# Mutating a minibinder against a Treponema Rrf2 family regulator

The target was an Rrf2 family transcriptional regulator from Treponema.

Target sequence: MKVSSKFTVAVHTLLCIHRFGGERKVTSDFIAGSTGVNPVIIRRTLLSLKAAGLVKVAAGTGGAEIIAKPSSFTLFDIYKASGSLEENVFGFHEQPNPACPVGGNIHRILDSHLADAQKAFEKSLATVKFSELVKELEVAEKQKN

Starting binder sequence: MSPEEMEELKLKATKFIAEKAHSGKPLTMEDVEIALELLMKFKKLFKKHPEIKDEFEFLRDVWLDMIKEEADNGDKEMEKAYKYVKKALYSKN

Co-folded model of the target and the binder:
Amino acid sequence: MKVSSKFTVAVHTLLCIHRFGGERKVTSDFIAGSTGVNPVIIRRTLLSLKAAGLVKVAAGTGGAEIIAKPSSFTLFDIYKASGSLEENVFGFHEQPNPACPVGGNIHRILDSHLADAQKAFEKSLATVKFSELVKELEVAEKQKN
Amino acid sequence: MSPEEMEELKLKATKFIAEKAHSGKPLTMEDVEIALELLMKFKKLFKKHPEIKDEFEFLRDVWLDMIKEEADNGDKEMEKAYKYVKKALYSKN
């Protein structure tokens, strides 16, 4: 399973809403133009962010506004909101053969190491606030000139 | 309906649909019936609370997109569901 596309689309979506929300209605079509991702996927992304309490949907064309303060949530909060709450970074094959000495023991040997790696992944994302990305975008825009 | 009950309905509908969007499992007719009940209750609030129309329309459109995706992938039950859910949720009455 790939973490990056749903997560990075969610981050990109939030940055569009923050960057352009004071200038225009930030619709799923507008975000789709920036991300290069189908508007249907953007609407699903907005639903997930809404369910997590990060955005609200403005008037009937699906425009969005951030309602959580950018300093109050992290990349890990966005990761969870993007619909990955029940998924780990590492997938596990579903039916190792329990009659095989390797297949019968693979979970016992590997599970704690994957859990530790998962915790490190989650901690890394939790150290980055959305407000830090907002600031980095502002710097990047100024350096382009 | 109280302001608190209205917010609970909105949240319940939002979370149910979001959970189905991320489950990775095909939609069932039970899912369709639950979501339709929630969205119809949401729709009935328009008379007294026209300010919620935008939120209803957003949820309606996401839900119909999800049903249509499965219908387009060959699920004949979802093809029929799409038509009747769309008719029910777009009706003004």
């Amino acid at each position: 399973m790939k973490v990056s596309s749903k997560f990075t689309v969610a981050v990109h979506t939030l940055l569009c809403i923050h960057r352009f929300g004071g200038e225009r209605k930030v619709t799923s079509d507008f975000i789709a133009g920036s991300t290069g991702v189908n508007p249907v996927i953007i609407r699903r992304t907005l639903l997930s962010l809404k369910a997590a309490g990060l955005v609200k949907v403005a008037a009937g064309t699906g425009g969005a506004e951030i309602i959580a303060k950018p300093s109050s949530f992290t990349l890990f909060d966005i990761y969870k909101a993007s619909g990955s709450l029940e998924e780990n970074v590492f997938g596990f094959h579903e039916q190792p053969n329990p009659a095989c000495p390797v297949g019968g023991n693979i979970h016992r040997i590997l599970d704690s190491h994957l859990a530790d790696a998962q915790k490190a992944f989650e901690k890394s994302l939790a150290t980055v606030k959305f407000s830090e990305l907002v600031k980095e975008l502002e710097v990047a825009e100024k350096q382009k000139n | 309906m109280s302001p608190e009950e209205m917010e609970e309905l909105k949240l319940k509908a939002t979370k149910f649909i979001a959970e189905k969007a991320h489950s990775g499992k095909p939609l069932t007719m039970e899912d369709v019936e639950i979501a339709l009940e929630l969205l119809m209750k949401f729709k009935k609030l328009f008379k007294k609370h026209p300010e919620i129309k935008d939120e209803f329309e957003f949820l309606r459109d996401v839900w119909l997109d999800m049903i249509k995706e499965e219908a387009d992938n060959g699920d004949k039950e979802m093809e029929k569901a799409y038509k009747y859910v769309k008719k029910a949720l777009y009706s003004k009455n």

All structures and outcomes described here were predicted by a structural model, and none was verified by measurement.

Step 1. The starting binder was the first template, the best design so far against which each mutant was judged. It received glutamate in place of Thr14, a helix 1 residue that rested against the target's Lys50 and Ala51. The mutation was predicted to be damaging and was dropped. The model could not place the mutant reliably on the target. Despite the nearby lysine, a carboxylate may have been costly to bury here.

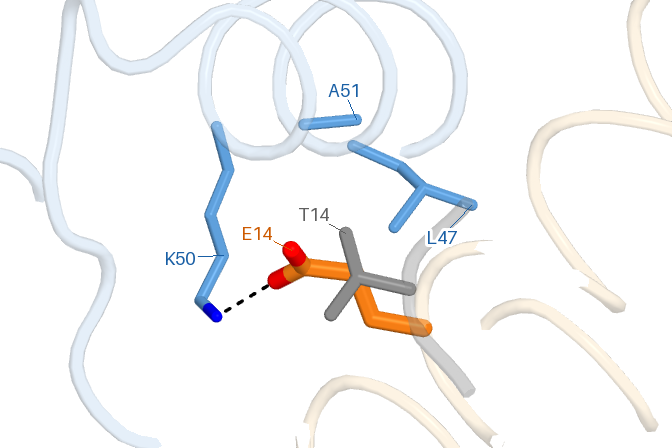
Glutamate (orange) in place of binder Thr14 (gray), with target Leu47, Lys50 and Ala51 in blue. Dashes in these pictures mark polar contacts in a single prediction; the description keeps to bonds found in a majority of the models.

Step 2. Tyrosine was tried in place of His22, which reached from helix 1 to hydrogen-bond with target Ser48 and lie against Gly83. Predicted binding was reduced, so histidine stayed. No dependable binding geometry emerged, but the longer aromatic side chain may have needed more room than the site offered.

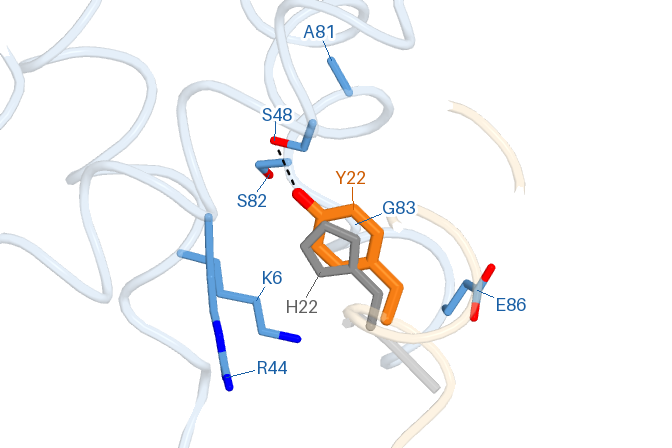
Tyrosine in place of binder His22, with target residues including Lys6, Arg44, Ser48 and Gly83.

Step 3. This step combined valine in place of Ala18 on helix 1 with tyrosine in place of Val62 on helix 3. Both original residues touched target Leu47, and Val62 also met target Arg43. The calculation strongly disfavored the pair, and neither was kept. The binder's position became uncertain. Enlarging two side chains around the same leucine plausibly crowded the interface, though their effects could not be separated.

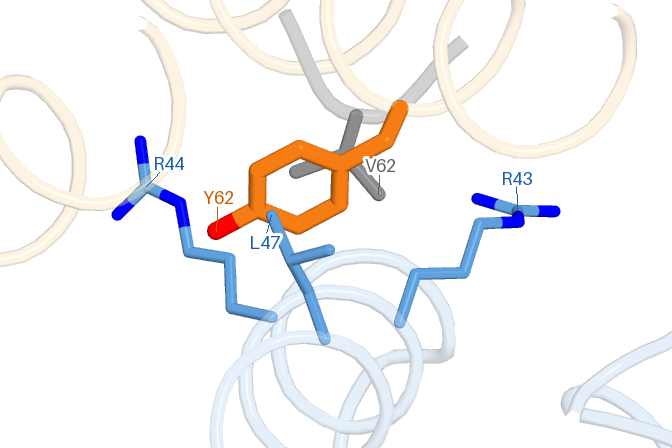
Tyrosine in place of binder Val62, with target Arg43, Arg44 and Leu47.

Step 4. Threonine went in place of His22, the partner of target Ser48 and Gly83. The mutation was predicted to be neutral, leaving the template as it was. Thr22 still met Gly83 but lost the bond to Ser48, while its backbone hydrogen-bonded to target Lys6. Binder Met66 also settled against target Arg44. These gains may have offset the loss.

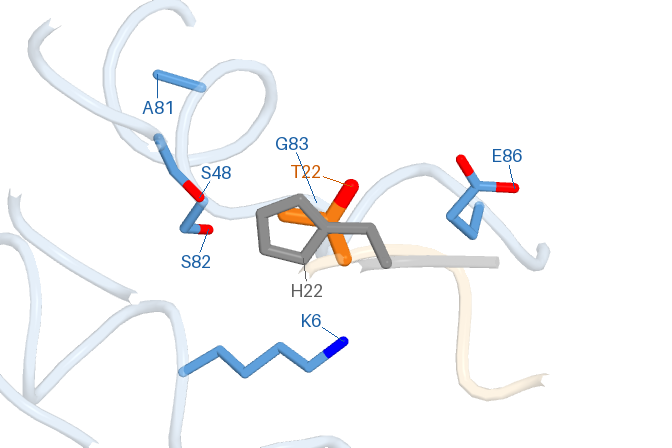
Threonine in place of binder His22, with target residues including Lys6, Ser48 and Gly83.

Step 5. Isoleucine in place of His22 put a nonpolar side chain where histidine had contacted target Ser48 and Gly83. Predicted binding was essentially unchanged, and the mutation was not adopted. Ile22 retained only the contact with Gly83, suggesting that histidine's hydrogen bond had brought little net benefit.

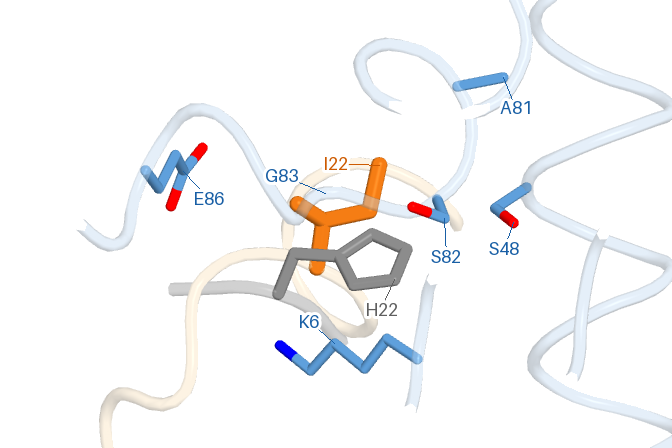
Isoleucine in place of binder His22, with target Ser48, Gly83 and their neighbors.

Step 6. Asparagine was introduced in place of Lys15, a helix 1 residue that only grazed target Ala51. This was predicted to be deleterious, and lysine was retained. The mutant had no reliable placement, and so faint an original contact did not explain the result. Asparagine favors helices less than lysine does, so the cost may have arisen within the binder.

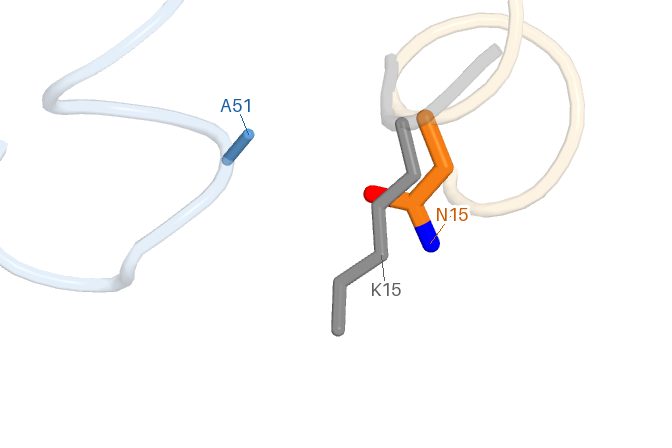
Asparagine in place of binder Lys15, with target Ala51.

Step 7. Helix 3 received isoleucine in place of Phe58, whose ring lay among the target's Leu46, Leu47, Lys50 and Val57. Predicted binding was sharply reduced, and the mutation was discarded. The model gave no trustworthy arrangement of the complex. Although hydrophobic, the shorter, branched isoleucine probably could not cover the surface that the flat ring had occupied.

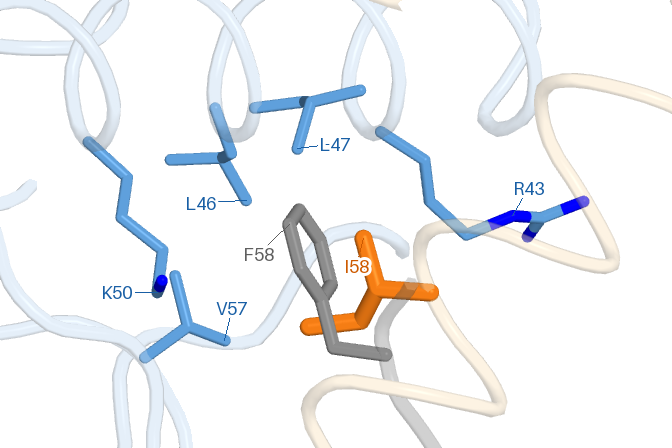
Isoleucine in place of binder Phe58, with target Arg43, Leu46, Leu47, Lys50 and Val57.

Step 8. Two acids on helix 3 changed length, with aspartate in place of Glu55 and glutamate in place of Asp65. Glu55 had formed a salt bridge with target Lys50, while Asp65 had bridged to target Arg43 and touched Val40. The pair was predicted to be advantageous and entered the template. Both salt bridges survived, and Glu65 lay along Arg43 instead of Val40. Elsewhere, binder Ala21 met target Arg44, the backbone of binder His22 bonded to target Lys6, and binder Val62 eased away from target Leu47. The new lengths may have seated the binder better, but neither mutation could be credited alone.

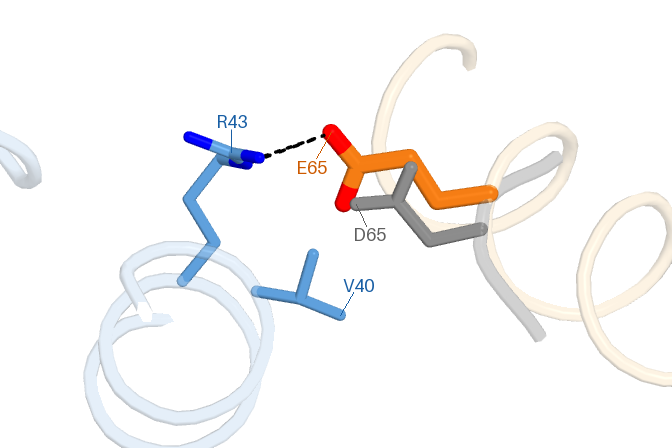
Glutamate in place of binder Asp65, with target Val40 and Arg43.

Step 9. Asparagine was tried in place of His22, which in this template touched target Ser48 and Gly83 and bonded through its backbone to target Lys6. Predicted binding was improved, and the mutation was carried forward. Asn22 preserved the Lys6 and Gly83 contacts and made a hydrogen bond to Ser48. Its compact amide probably suited that hydroxyl better than histidine, threonine or isoleucine had, without the bulk of tyrosine.

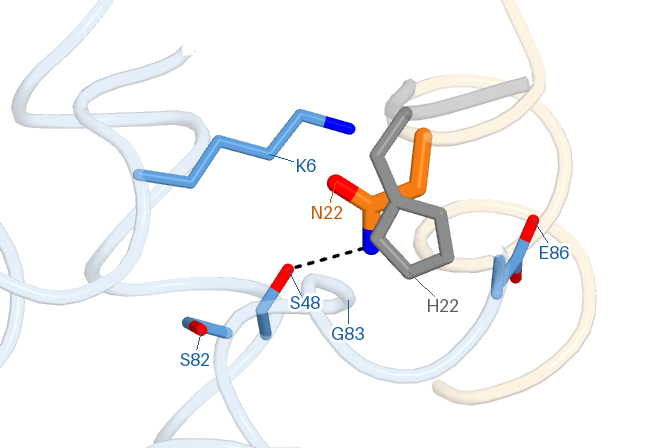
Asparagine in place of binder His22, with target Lys6, Ser48, Ser82, Gly83 and Glu86.

Step 10. Helix 3 took asparagine in place of Asp55, methionine in place of Leu59 and aspartate in place of Glu65. The acids had paired with target Lys50 and Arg43, respectively, and Leu59 had brushed target Leu47. The set was predicted to destabilize the complex greatly and was rejected. Asn55 made only faint contact with Lys50, and Met59 remained peripheral. Asp65 kept the Arg43 bridge and touched target Val40, while binder Val62 closed against Arg43 and Leu47. Losing the Lys50 salt bridge was a likely cause, although no variant isolated it.

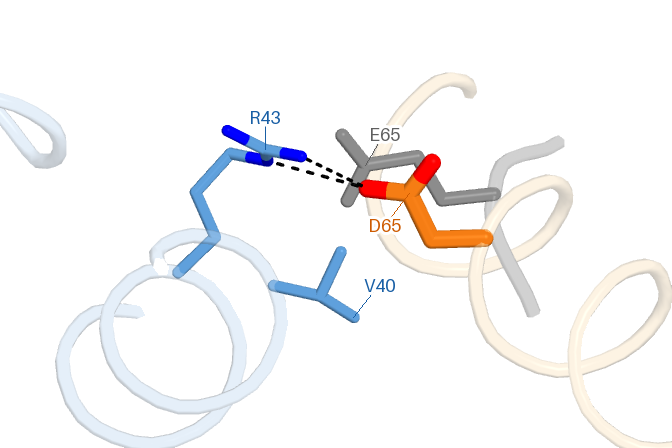
Aspartate in place of binder Glu65, with target Val40 and Arg43.

Step 11. The mutations were phenylalanine in place of Leu11 and valine in place of Ile17 on helix 1, with lysine in place of Met66 on helix 3. Ile17 had pressed against target Leu47, whereas Leu11 and Met66 had skimmed target Ala51 and Arg44, respectively. The combination was disfavored by the calculation and set aside. Phe11 and Val17 kept their predecessors' contacts, but Lys66 brought a positive charge close to Arg44. Repulsion there, perhaps with valine's smaller surface, may have outweighed new contacts from binder Asn22, Asp54 and Phe58 to the target's Arg44 backbone, Ala59 and Arg43, respectively.

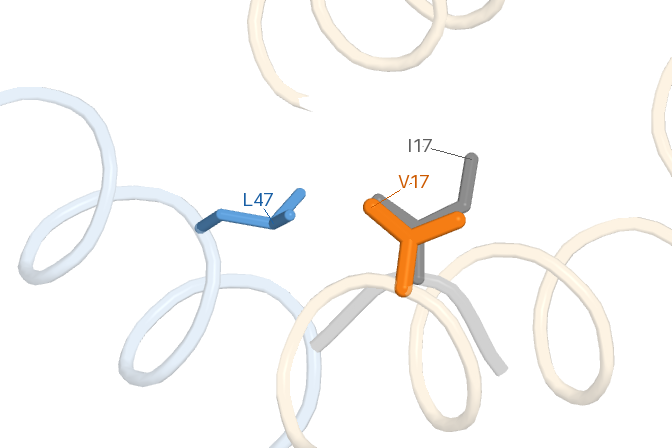
Valine in place of binder Ile17, with target Leu47.

Step 12. Tyrosine went in place of Glu69, the helix 3 residue that formed a salt bridge with target Arg44. The mutation was predicted to be damaging, so glutamate remained. Tyr69 hardly engaged the arginine. An aromatic ring can stack against arginine, but here it apparently offered nothing to replace the lost charge pair.

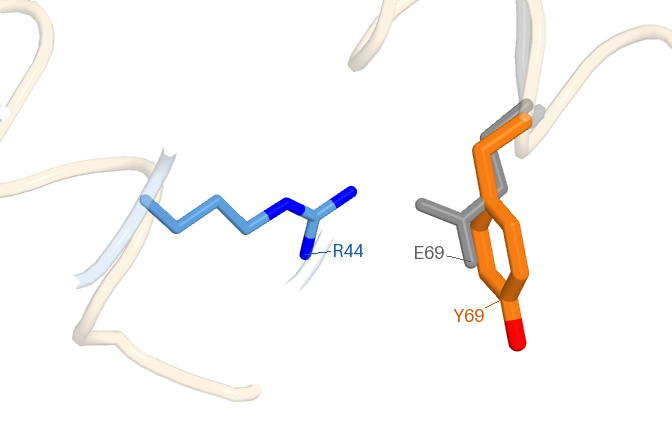
Tyrosine in place of binder Glu69, with target Arg44.

Step 13. This step joined glutamate in place of Thr14, tyrosine in place of Asn22 and methionine in place of Glu65. On the target, the threonine had touched Lys50 and Ala51, the asparagine Lys6, Ser48 and Gly83, and the glutamate Arg43. Together the mutations were predicted to be highly deleterious, and none was kept. The model could not settle on how this variant bound. Glu14 and Tyr22 had each been disfavored alone, and removing the charge facing Arg43 probably added to the cost.

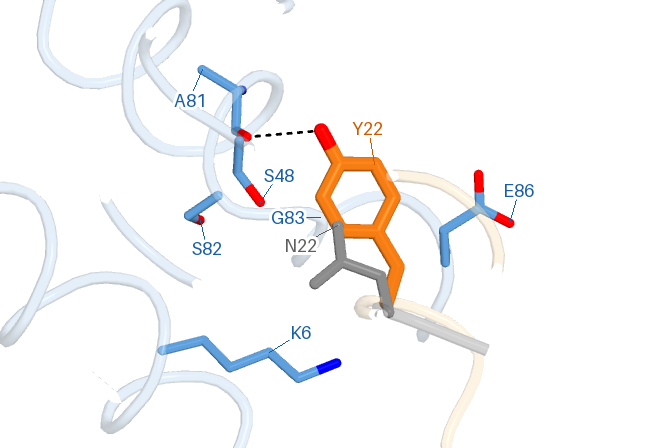
Tyrosine in place of binder Asn22, with target residues including Lys6, Ser48 and Gly83.

Step 14. Leucine was introduced in place of Ile17, which sat against target Leu47. This mutation was predicted to be beneficial and joined the template. Leu17 touched the same residue, so the contacts alone did not explain the gain. Leucine's different branching may have fitted more comfortably, or its stronger helical preference may have steadied helix 1.

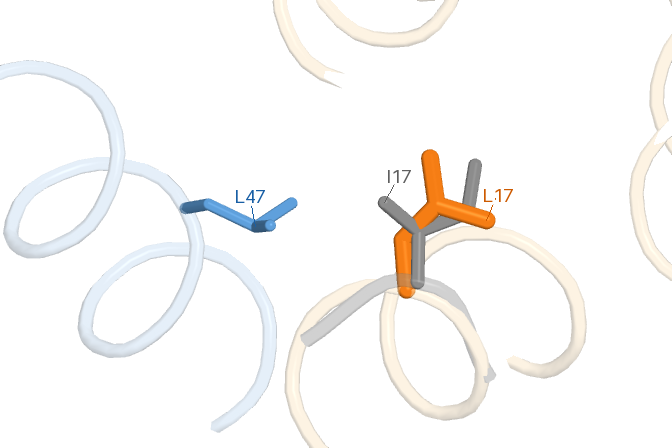
Leucine in place of binder Ile17, with target Leu47.

Step 15. The binder received isoleucine in place of Phe42 on helix 2, leucine in place of Ile67 on helix 3 and arginine in place of Tyr84 on helix 4. None of the original residues had consistently touched the target. The calculation favored the set, and all three were carried forward. The new residues also lay outside the interface, leaving the gain unexplained by contacts. One or more may have acted through the binder's own fold.

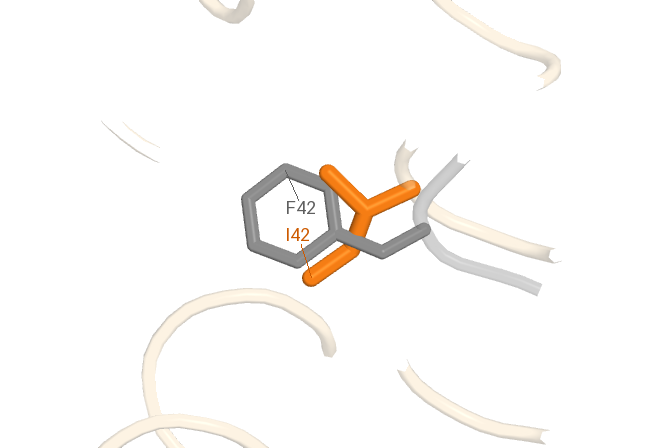
Isoleucine in place of binder Phe42, with no target residue near enough to show.

Step 16. Lysine in place of Glu19 reversed a charge on helix 1, at a position with no lasting target contact. It was predicted to be tolerated, without advantage, and the template stood. Lys19 found no target partner either, which probably explained why the charge mattered little.

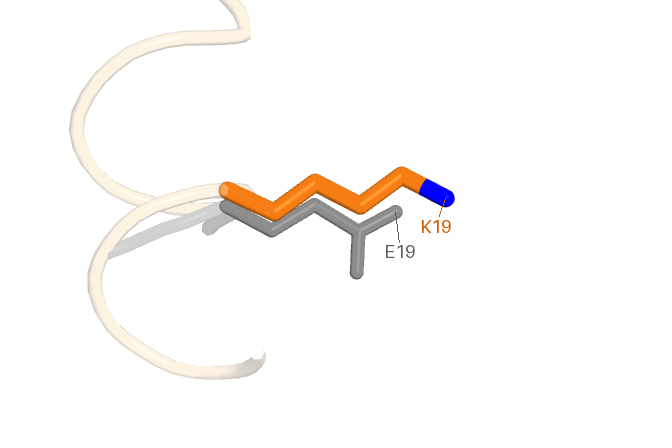
Lysine in place of binder Glu19, with no target residue in range.

Step 17. Arginine was tried in place of the binder's Lys44, a helix 2 residue outside the interface. Predicted binding was about the same, so lysine stayed. The arginine likewise made no regular contact with the target, and exchanging one positive side chain for another presumably disturbed little.

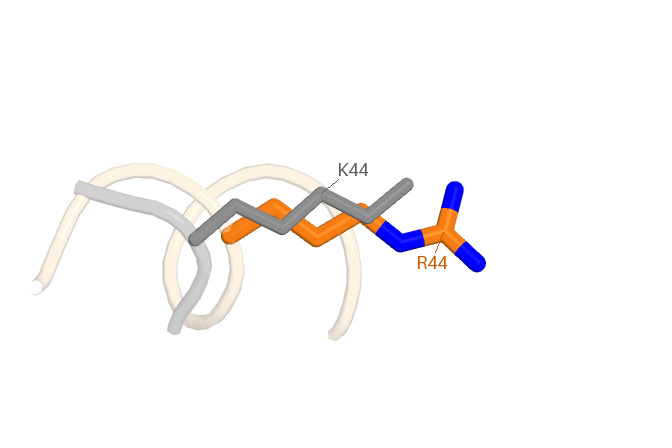
Arginine in place of binder Lys44, with no target residue close enough to draw.

Step 18. Asparagine went in place of Phe58, the ring nestled among target Leu46, Leu47, Lys50 and Val57. The mutation was predicted to be severely damaging and was dropped. Asn58 only brushed target Lys50, Val57 and Ala59. Binder Leu17 lost its contact with Leu47, although binder Thr14 gained one. Taken with the isoleucine result, this suggested that the patch needed a large nonpolar surface such as an aromatic ring.

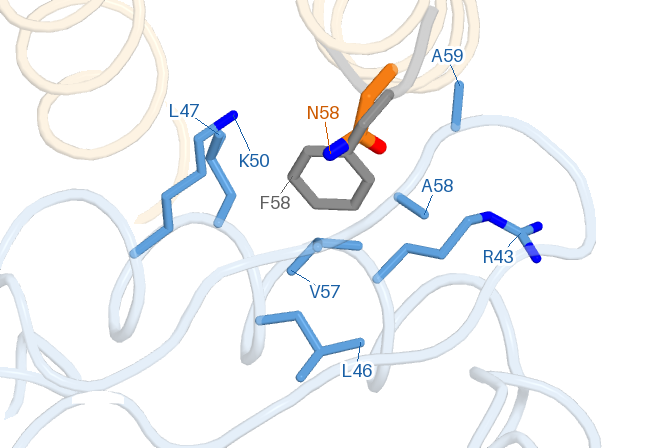
Asparagine in place of binder Phe58, with target residues including Leu46, Leu47, Lys50 and Val57.

Step 19. Helix 3 received alanine in place of Asp61, glutamine in place of Val62 and tyrosine in place of Glu69. Asp61 had lightly touched target Gly60, Val62 had grazed target Arg43 and Leu47, and Glu69 had bridged to target Arg44. The set was predicted to destabilize the complex and was not adopted. Ala61 had no persistent target contact, Gln62 leaned against Arg43, and Tyr69 scarcely met Arg44. Since Tyr69 had been disfavored alone, the lost salt bridge probably contributed.

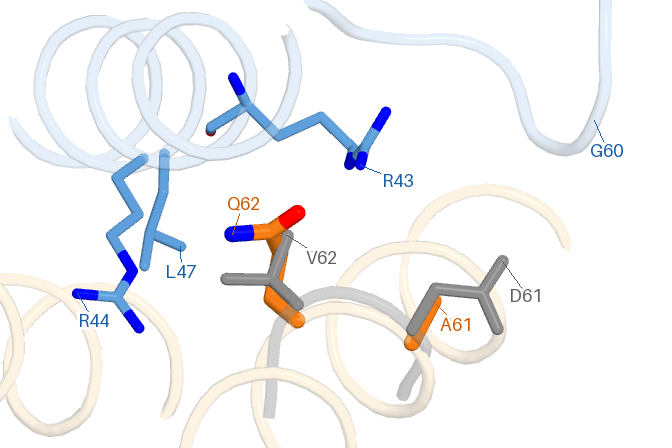
Glutamine in place of binder Val62 and alanine in place of binder Asp61, with target Arg43, Arg44, Leu47 and Gly60.

The best design was the template from step 15, whose predicted binding was greatly improved over the start, with a confidently modelled interface. Its mutated residues were Leu17, Asn22, Ile42, Asp55, Glu65, Leu67 and Arg84.

Final binder sequence: MSPEEMEELKLKATKFLAEKANSGKPLTMEDVEIALELLMKIKKLFKKHPEIKDDFEFLRDVWLEMLKEEADNGDKEMEKAYKRVKKALYSKN

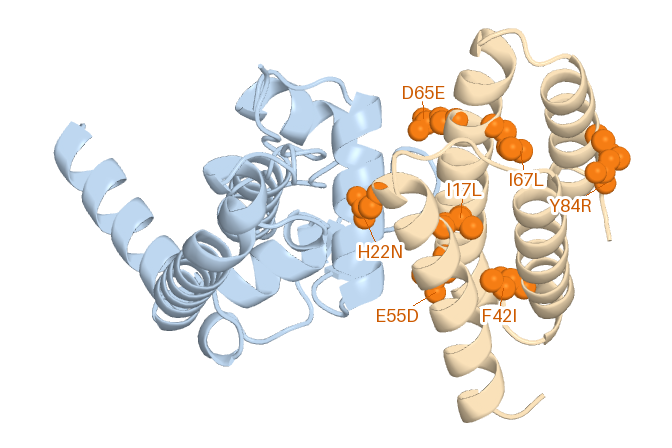
The whole final complex, with the target in pale blue, the binder in pale orange and side chains that differ from the start as orange spheres.

Against this target, the predictions favored a hydrophobic center flanked by acids. Binder Phe58 covered target Leu46, Leu47, Lys50 and Val57, while binder Leu17 and Ala18 closed around the same Leu47. Binder Asp55, Glu65 and Glu69 paired with target Lys50, Arg43 and Arg44, respectively, and acid length appeared to matter as well as charge. At binder position 22, a compact amide that could hydrogen-bond to target Ser48 did best. Binder Thr14 against target Lys50 and Ala51, and binder Asp54 against target Ala58 and Ala59, completed the interface.

The predictions disfavored giving up the binder's ring at position 58, as well as tyrosine at 22 or 69, glutamate at 14 and asparagine at 15. Less certainly, because the mutations came in groups, they also argued against added bulk at 18 and 62, uncharged residues at 55 or 65, and a positive charge at 66 beside the target's Arg44.